The target is a type III secretion system protein from Escherichia coli. Its binding site is mostly helical, with a nonpolar and aromatic patch (Ala35, Val36, Trp69, Ile72, Tyr73), polar and charged residues (Asp32, Arg39, His40, Asp68, Lys71), and the loop residues Asn74 and Leu75.

Target sequence: MKYISLLLFILLLCGCKQQELLNHLDQQQANDVLAVLQRHNINAEKKDQGKTGFSIYVEPTDFASAVDWLKIYNLPGKPDIQISQMFPDPTHVIWTQA

Starting nanobody: QVQLVESGGGLVRTGGSLRLSCAASGSISRLDIVKWYRQAPGLQREWIATIADDDTPLYASSVEGRFTGSRENEETVYLYLNNLEPEDTAVYYCEVIPETTKASYWGQGTQVTVSS

Predicted structure:
């Protein structure tokens, strides 16, 4: 069944793939980001990375919208840690703009 | 056509307080996302606060704890400036961003001057 196989493949891709939006956030910054994204119907996940702070992940299809809303709200504000130069991350656009 | 009016600026002494307002007129009937900025002479415009409908206001670290934003109603937002310092002297602007269009609308600004 060609269509069943294609559907299962698509579901696996959508269900397993998330993209890092932000990293090196403190708890308050991460919570503020989550609140704005959830307000605008963007599913996001906060991950505790321990020593390096918190990271925020979103679905790839929501990435551009998430960036737009965060820019509108001026989030994450002024993060204390700005060391993403060693690990260039396509999701750190907001970080380099701050 | 579309116009925002900032008001409430003035001259105050160090330690004083002011209440700025951002009011919609014309075709804007609702202030969805209101952002406050200030621009001191010779400096770039600085974001200081964001007030959305039902979210806790967000502040820049330079003003957090001293400035408080609040929504009076759908057409008016206030920014309370407390414990003012000479470094807070600037023209204060509001920007309104309707959630549907994400278009940016600006007022003409209100002068705040803090004397020592």
């Amino acid at each position: 069944m060609k269509y069943i196989s294609l559907l299962l493949f698509i579901l696996l891709l959508c269900g397993c793939k998330q993209q890092e939006l932000l990293n090196h956030l403190d708890q308050q910054q991460a919570n503020d980001v989550l609140a704005v994204l959830q307000r605008h119907n963007i599913n996001a996940e906060k991950k505790d990375q321990g020593k390096t702070g918190f990271s925020i992940y979103v679905e790839p299809t929501d990435f551009a919208s998430a960036v737009d809303w965060l820019k509108i709200y001026n989030l994450p504000g002024k993060p204390d840690i700005q060391i993403s130069q060693m690990f260039p991350d396509p999701t750190h656009v907001i970080w380099t703009q701050a | 056509q579309v116009q925002l009016v900032e008001s409430g600026g003035g001259l105050v002494r160090t330690g004083g307080s002011l209440r700025l307002s951002c009011a919609a007129s014309g075709s804007i009937s609702r202030l969805d996302i209101v952002k406050w900025y200030r621009q001191a002479p010779g400096l770039q415009r600085e974001w200081i606060a964001t007030i959305a409908d039902d979210d806790t206001p967000l502040y820049a670290s330079s003003v957090e704890g001293r400035f408080t934003g609040s929504r009076e109603n759908e057409e008016t937002v206030y920014l309370y400036l407390n414990n003012l310092e000479p470094e807070d002297t600037a023209v204060y602007y509001c920007e309104v961003i309707p959630e549907t269009t994400k278009a940016s609308y600006w007022g003409q600004g209100t002068q705040v001057t803090v004397s020592s």

Numbering is sequential along each chain, rather than by an antibody scheme. All structures and outcomes here are computed predictions, not measurements. Each step edits the parent, meaning the best binder so far.

The binder with Leu58Phe is predicted to be a stronger hit than the parent. In CDR2, Leu58 lies against target Asp32, Tyr73 and Leu75; the larger ring keeps these and reaches Val36, probably filling the surface better. The pose shifts, and binder Thr50 gains a hydrogen bond to the backbone of target Tyr73, binder Asp53 a salt bridge to Arg39, and framework Trp47 a contact with Gly77. The edit is kept.

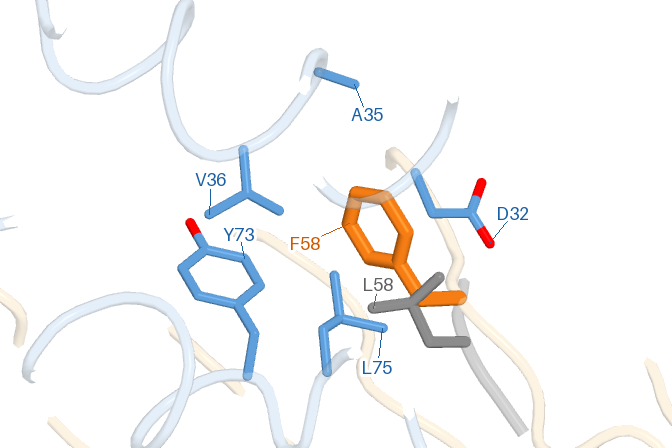
Leu58Phe near target Asp32, Val36, Tyr73 and Leu75, with the old side chain gray, the new one orange and target residues blue. These views use one predicted model apiece and draw its polar contacts as dashes; the text counts only contacts that most of the models share.

For Lys102Ile, the predicted call is that binding is down. This CDR3 lysine rests on target Trp69 and Ile72, and with isoleucine no reliable pose emerges. A long, flexible chain may fit here better than a short, branched one.

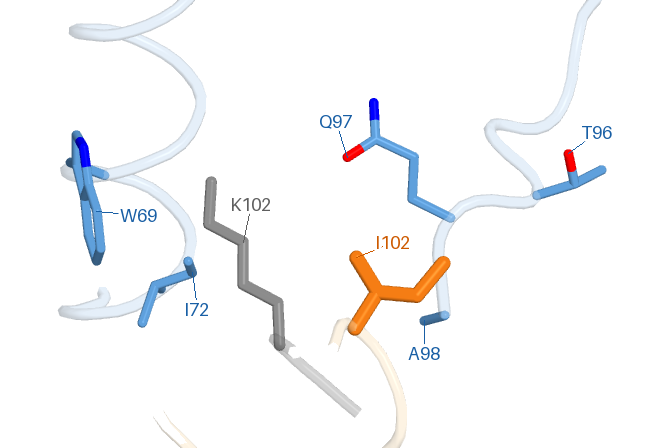
Lys102Ile near target Trp69 and Ile72.

Should Glu99Asp be made, recognition of the target is expected to deteriorate. Glu99, in CDR3, pairs with target Arg39 and leans on Trp69. Aspartate keeps the charge but gives no dependable pose, which suggests that reach matters.

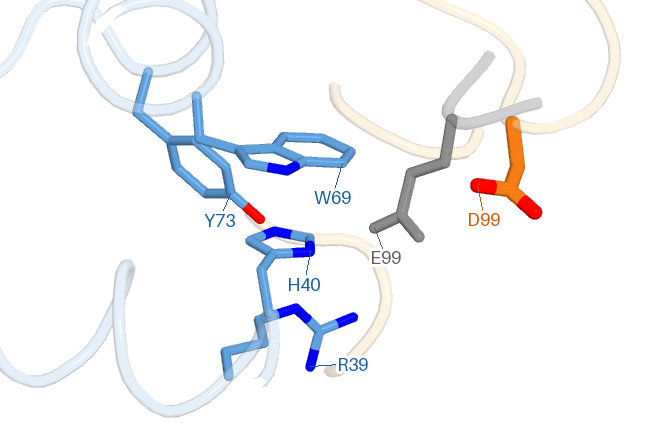
Glu99Asp, overlaid on the parent's pose, with target Arg39, His40 and Trp69.

Variant Thr56Phe shows a gain in predicted affinity. The CDR2 threonine has no lasting contact, whereas phenylalanine covers target Ala35, Val36, Arg39 and Tyr73, plausibly burying more nonpolar surface. The binder repositions, and its Lys102 gains a salt bridge to target Asp68. This becomes the parent.

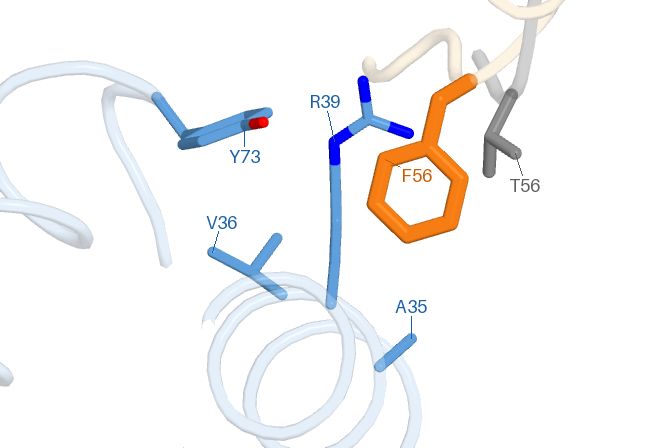
Thr56Phe near target Ala35, Val36, Arg39 and Tyr73.

The binder with Thr50Asn is modelled as a weaker hit. Like threonine, asparagine at this CDR2 position touches target Tyr73 and hydrogen-bonds to its backbone. However, the pose moves, and two salt bridges disappear: binder Glu99 to Arg39 and binder Lys102 to Asp68. An edit can keep its own contacts and still disturb distant ones.

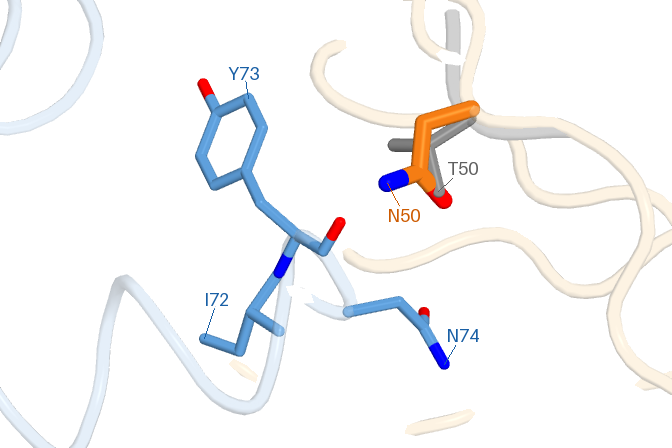
Thr50Asn near target Ile72, Tyr73 and Asn74, with the parent overlaid on the new pose.

For Thr50Gln, predicted binding is sharply down. Threonine's fit against target Tyr73 gives way to no credible pose, perhaps because the longer amide lacks room.

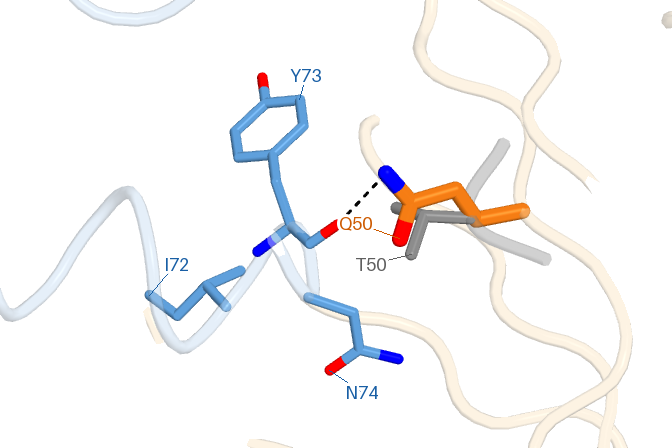
Thr50Gln near target Ile72, Tyr73 and Asn74.

With Lys35Tyr, recognition is expected to deteriorate greatly. This CDR1 lysine touches target Ile72 and donates hydrogen bonds to its backbone and to Asn74. Tyrosine yields no trustworthy pose; a rigid ring probably cannot reproduce that arrangement.

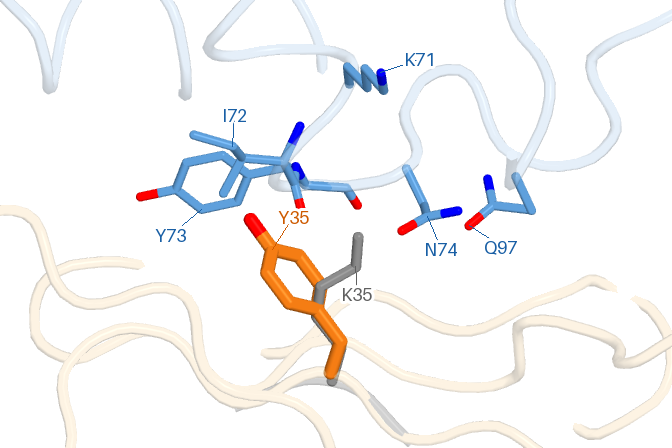
Lys35Tyr, overlaid on the parent's pose, with target Ile72, Tyr73 and Asn74.

Variant Thr50Glu shows a large loss in computed affinity, again without a reliable pose. Glutamate's charged side chain cannot donate a hydrogen bond to the backbone of target Tyr73. Since the neutral amides also fare worse, size and shape probably matter as well as charge.

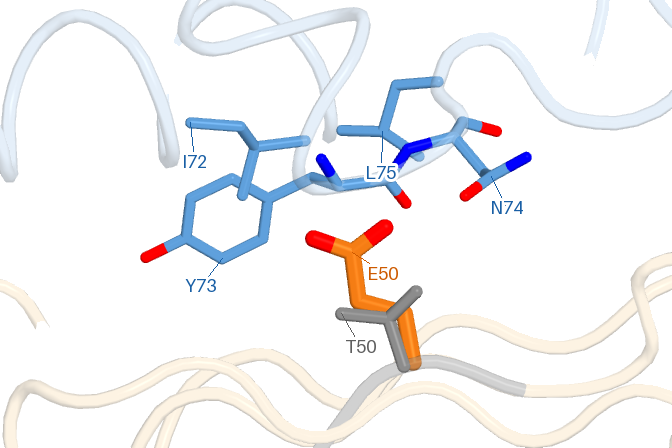
Thr50Glu, overlaid on the parent's pose, with target Ile72, Tyr73 and Asn74.

The binder with Phe56Ile is predicted to be a weaker hit. The ring's contacts with target Ala35, Val36, Arg39 and Tyr73 vanish, and isoleucine makes no consistent ones. Being hydrophobic is apparently not enough: like the original threonine, it seems too short.

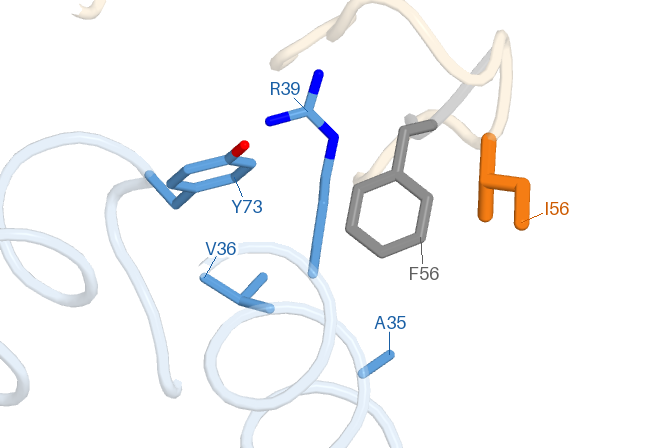
Phe56Ile near target Ala35, Val36, Arg39 and Tyr73.

The predicted call for Phe58Thr is that binding is far down. Threonine retains target Leu75 but loses Asp32, Val36 and Tyr73. Binder Phe56 also leaves Arg39, and a hydrogen bond gained between binder Trp47 and Asn74 does not compensate. The order of phenylalanine, leucine, then threonine suggests that position 58 rewards nonpolar bulk.

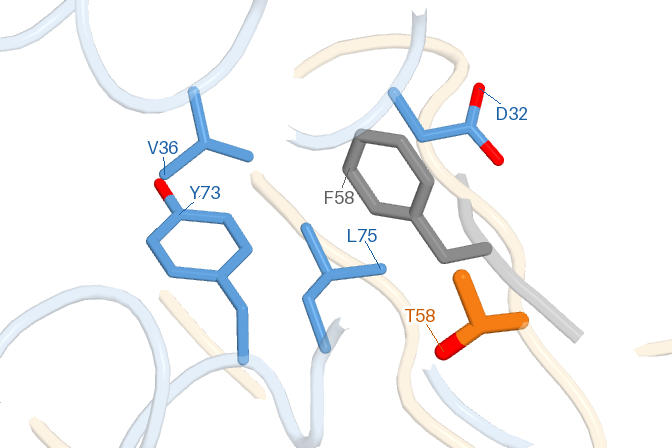
Phe58Thr near target Asp32, Val36, Tyr73 and Leu75.

Should Phe56Lys be made, recognition is expected to continue about unaltered. Lysine trades the ring's packing for a salt bridge with target Asp32. Two different chemistries thus seem to serve here, each long enough to reach the target. The parent keeps phenylalanine.

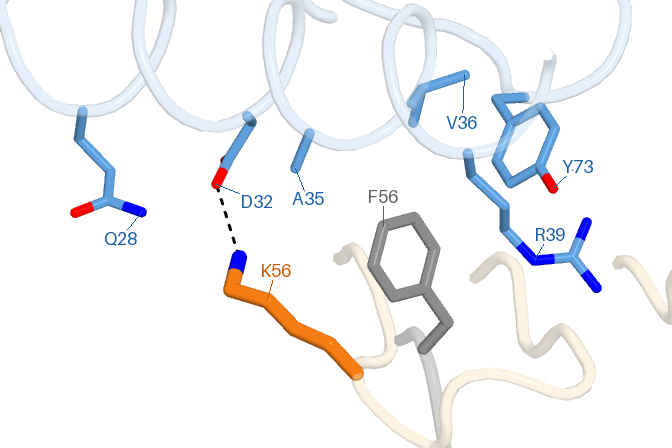
Phe56Lys near target Asp32, Ala35, Val36, Arg39 and Tyr73.

Variant Pro57Val shows a gain in modelled affinity. Neither residue makes lasting contact with the target, so contacts do not explain the result. Replacing proline might let the CDR2 backbone settle better between Phe56 and Phe58. The edit is carried forward.

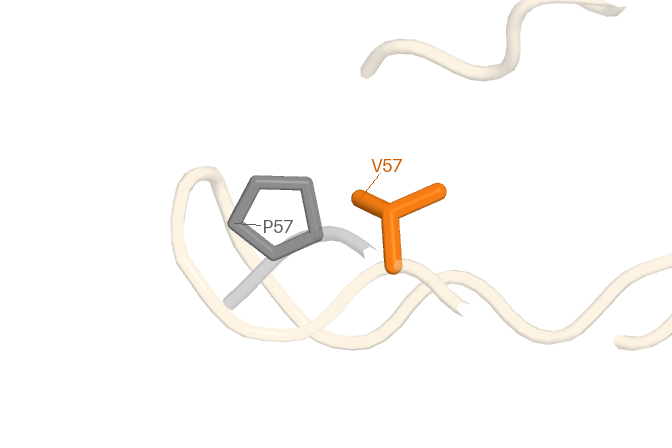
Pro57Val, with no target residue close enough to be drawn.

The binder with Lys102Ile, now made on the updated parent, is predicted to be a much weaker hit. Isoleucine loses lysine's hold on target Trp69 and Ile72, and binder Glu99 loses both its Arg39 salt bridge and its Trp69 contact. A like-charge encounter between binder Arg30 and target Arg39 also disappears, without rescuing the variant. Lys102 may help seat its CDR3 neighbors.

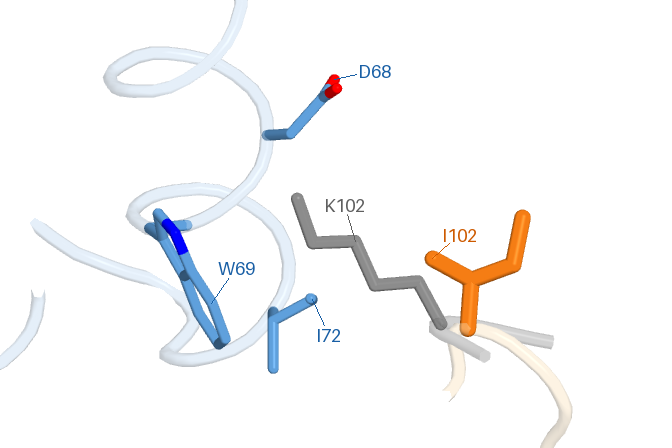
Lys102Ile near target Asp68, Trp69 and Ile72.

For Ile33Ser, computed binding is steeply down. In CDR1, Ile33 nestles against target Trp69, Ile72 and Tyr73, and serine leaves no convincing pose. A small polar residue presumably leaves this hydrophobic patch poorly covered.

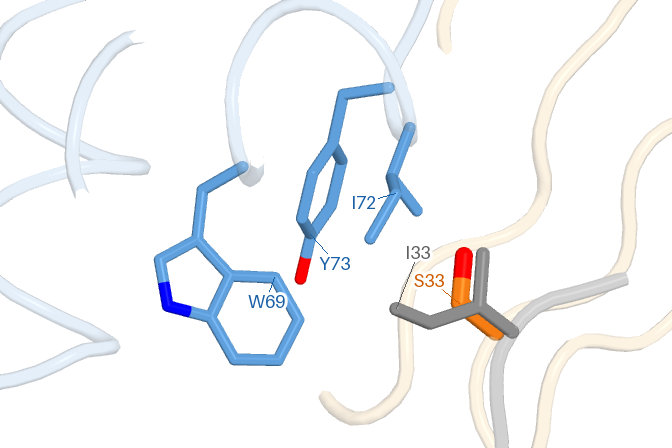
Ile33Ser, overlaid on the parent's pose, with target Trp69, Ile72 and Tyr73.

With Tyr59Thr, recognition is expected to stay about the same. Neither side chain at this CDR2 position engages the target consistently, which fits the flat result. The parent retains tyrosine.

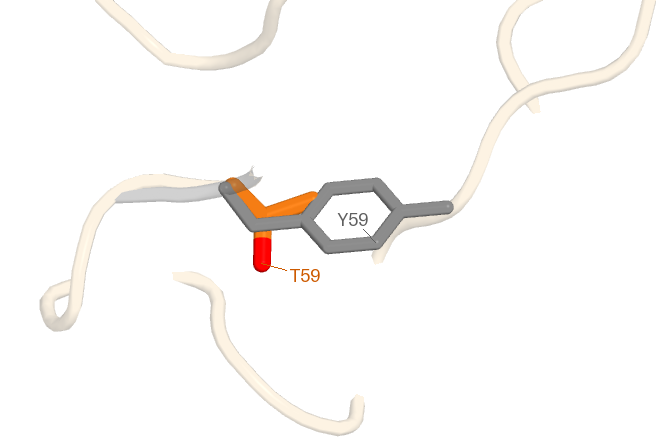
Tyr59Thr, with the parent overlaid on the new pose and no target residue close enough to be drawn.

Variant Glu99Asn shows a loss in predicted affinity. Asparagine forfeits the salt bridge to target Arg39 and only grazes His40 and Trp69, where glutamate packs. Binder Arg30 again moves clear of Arg39, to no net benefit. Both replacements tried at 99 are shorter, so length appears important, while the separate value of the charge remains untested.

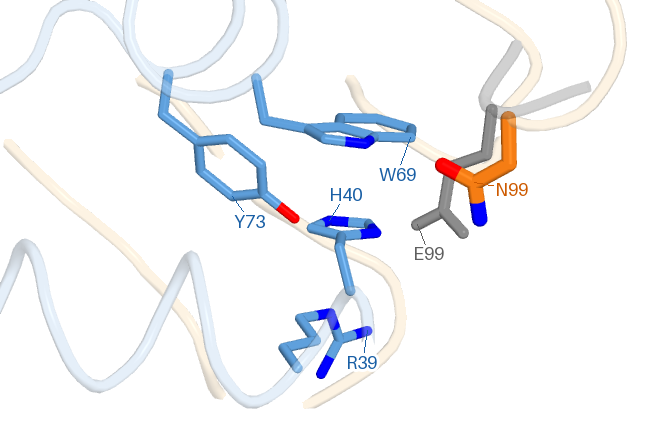
Glu99Asn near target Arg39, His40 and Trp69.

The binder with Asp53Leu is predicted to be a stronger hit. In CDR2, Asp53 forms a salt bridge with target Arg39, which leucine merely brushes. Neighboring binder Asp54 takes over, both pairing with Arg39 and packing against it. The like-charge approach of binder Arg30 disappears, as does binder Ile33's contact with Trp69. The benefit probably comes from this rearrangement more than from leucine's own contact. The edit is kept.

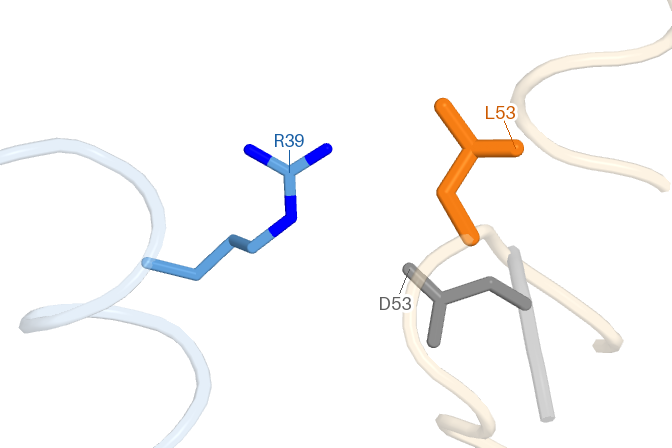
Asp53Leu near target Arg39.

The best design overall is Asp53Leu + Thr56Phe + Pro57Val + Leu58Phe, with every edit in CDR2. It is predicted to bind far better than the starting nanobody, and its interface is modelled with confidence.

Final sequence: QVQLVESGGGLVRTGGSLRLSCAASGSISRLDIVKWYRQAPGLQREWIATIALDDFVFYASSVEGRFTGSRENEETVYLYLNNLEPEDTAVYYCEVIPETTKASYWGQGTQVTVSS

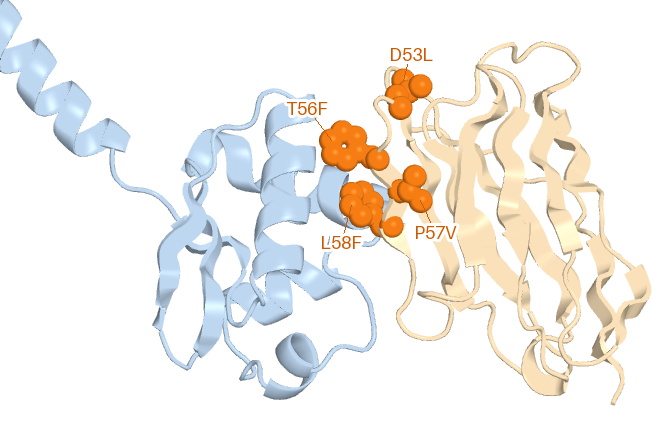
The final complex, with the target pale blue, the binder pale orange and the side chains that differ from the start as orange spheres.

For this target, the predictions favor nonpolar cover of Ile72 and Tyr73 by binder Ile33, supported by Ala52 and Ile97, and a large ring at 58 spanning target Asp32, Val36, Tyr73 and Leu75. Position 56 needs reach: phenylalanine over target Ala35, Val36 and Arg39, or lysine paired with Asp32. Valine is preferred to proline at 57, for reasons the contacts leave open.

The favored polar anchors are binder Lys35 to target Ile72 and Asn74, Trp47 to Asn74, and a compact Thr50 against Tyr73. Target Arg39 is best met by binder Asp54 and the full length of Glu99, with leucine at 53, while binder Lys102 lies across Trp69 and Ile72 and pairs with Asp68. The predictions argue against small polar residues at 33 or 58, a ring at 35, larger polar residues at 50, shorter ones at 99, and short, branched side chains at 56 or 102.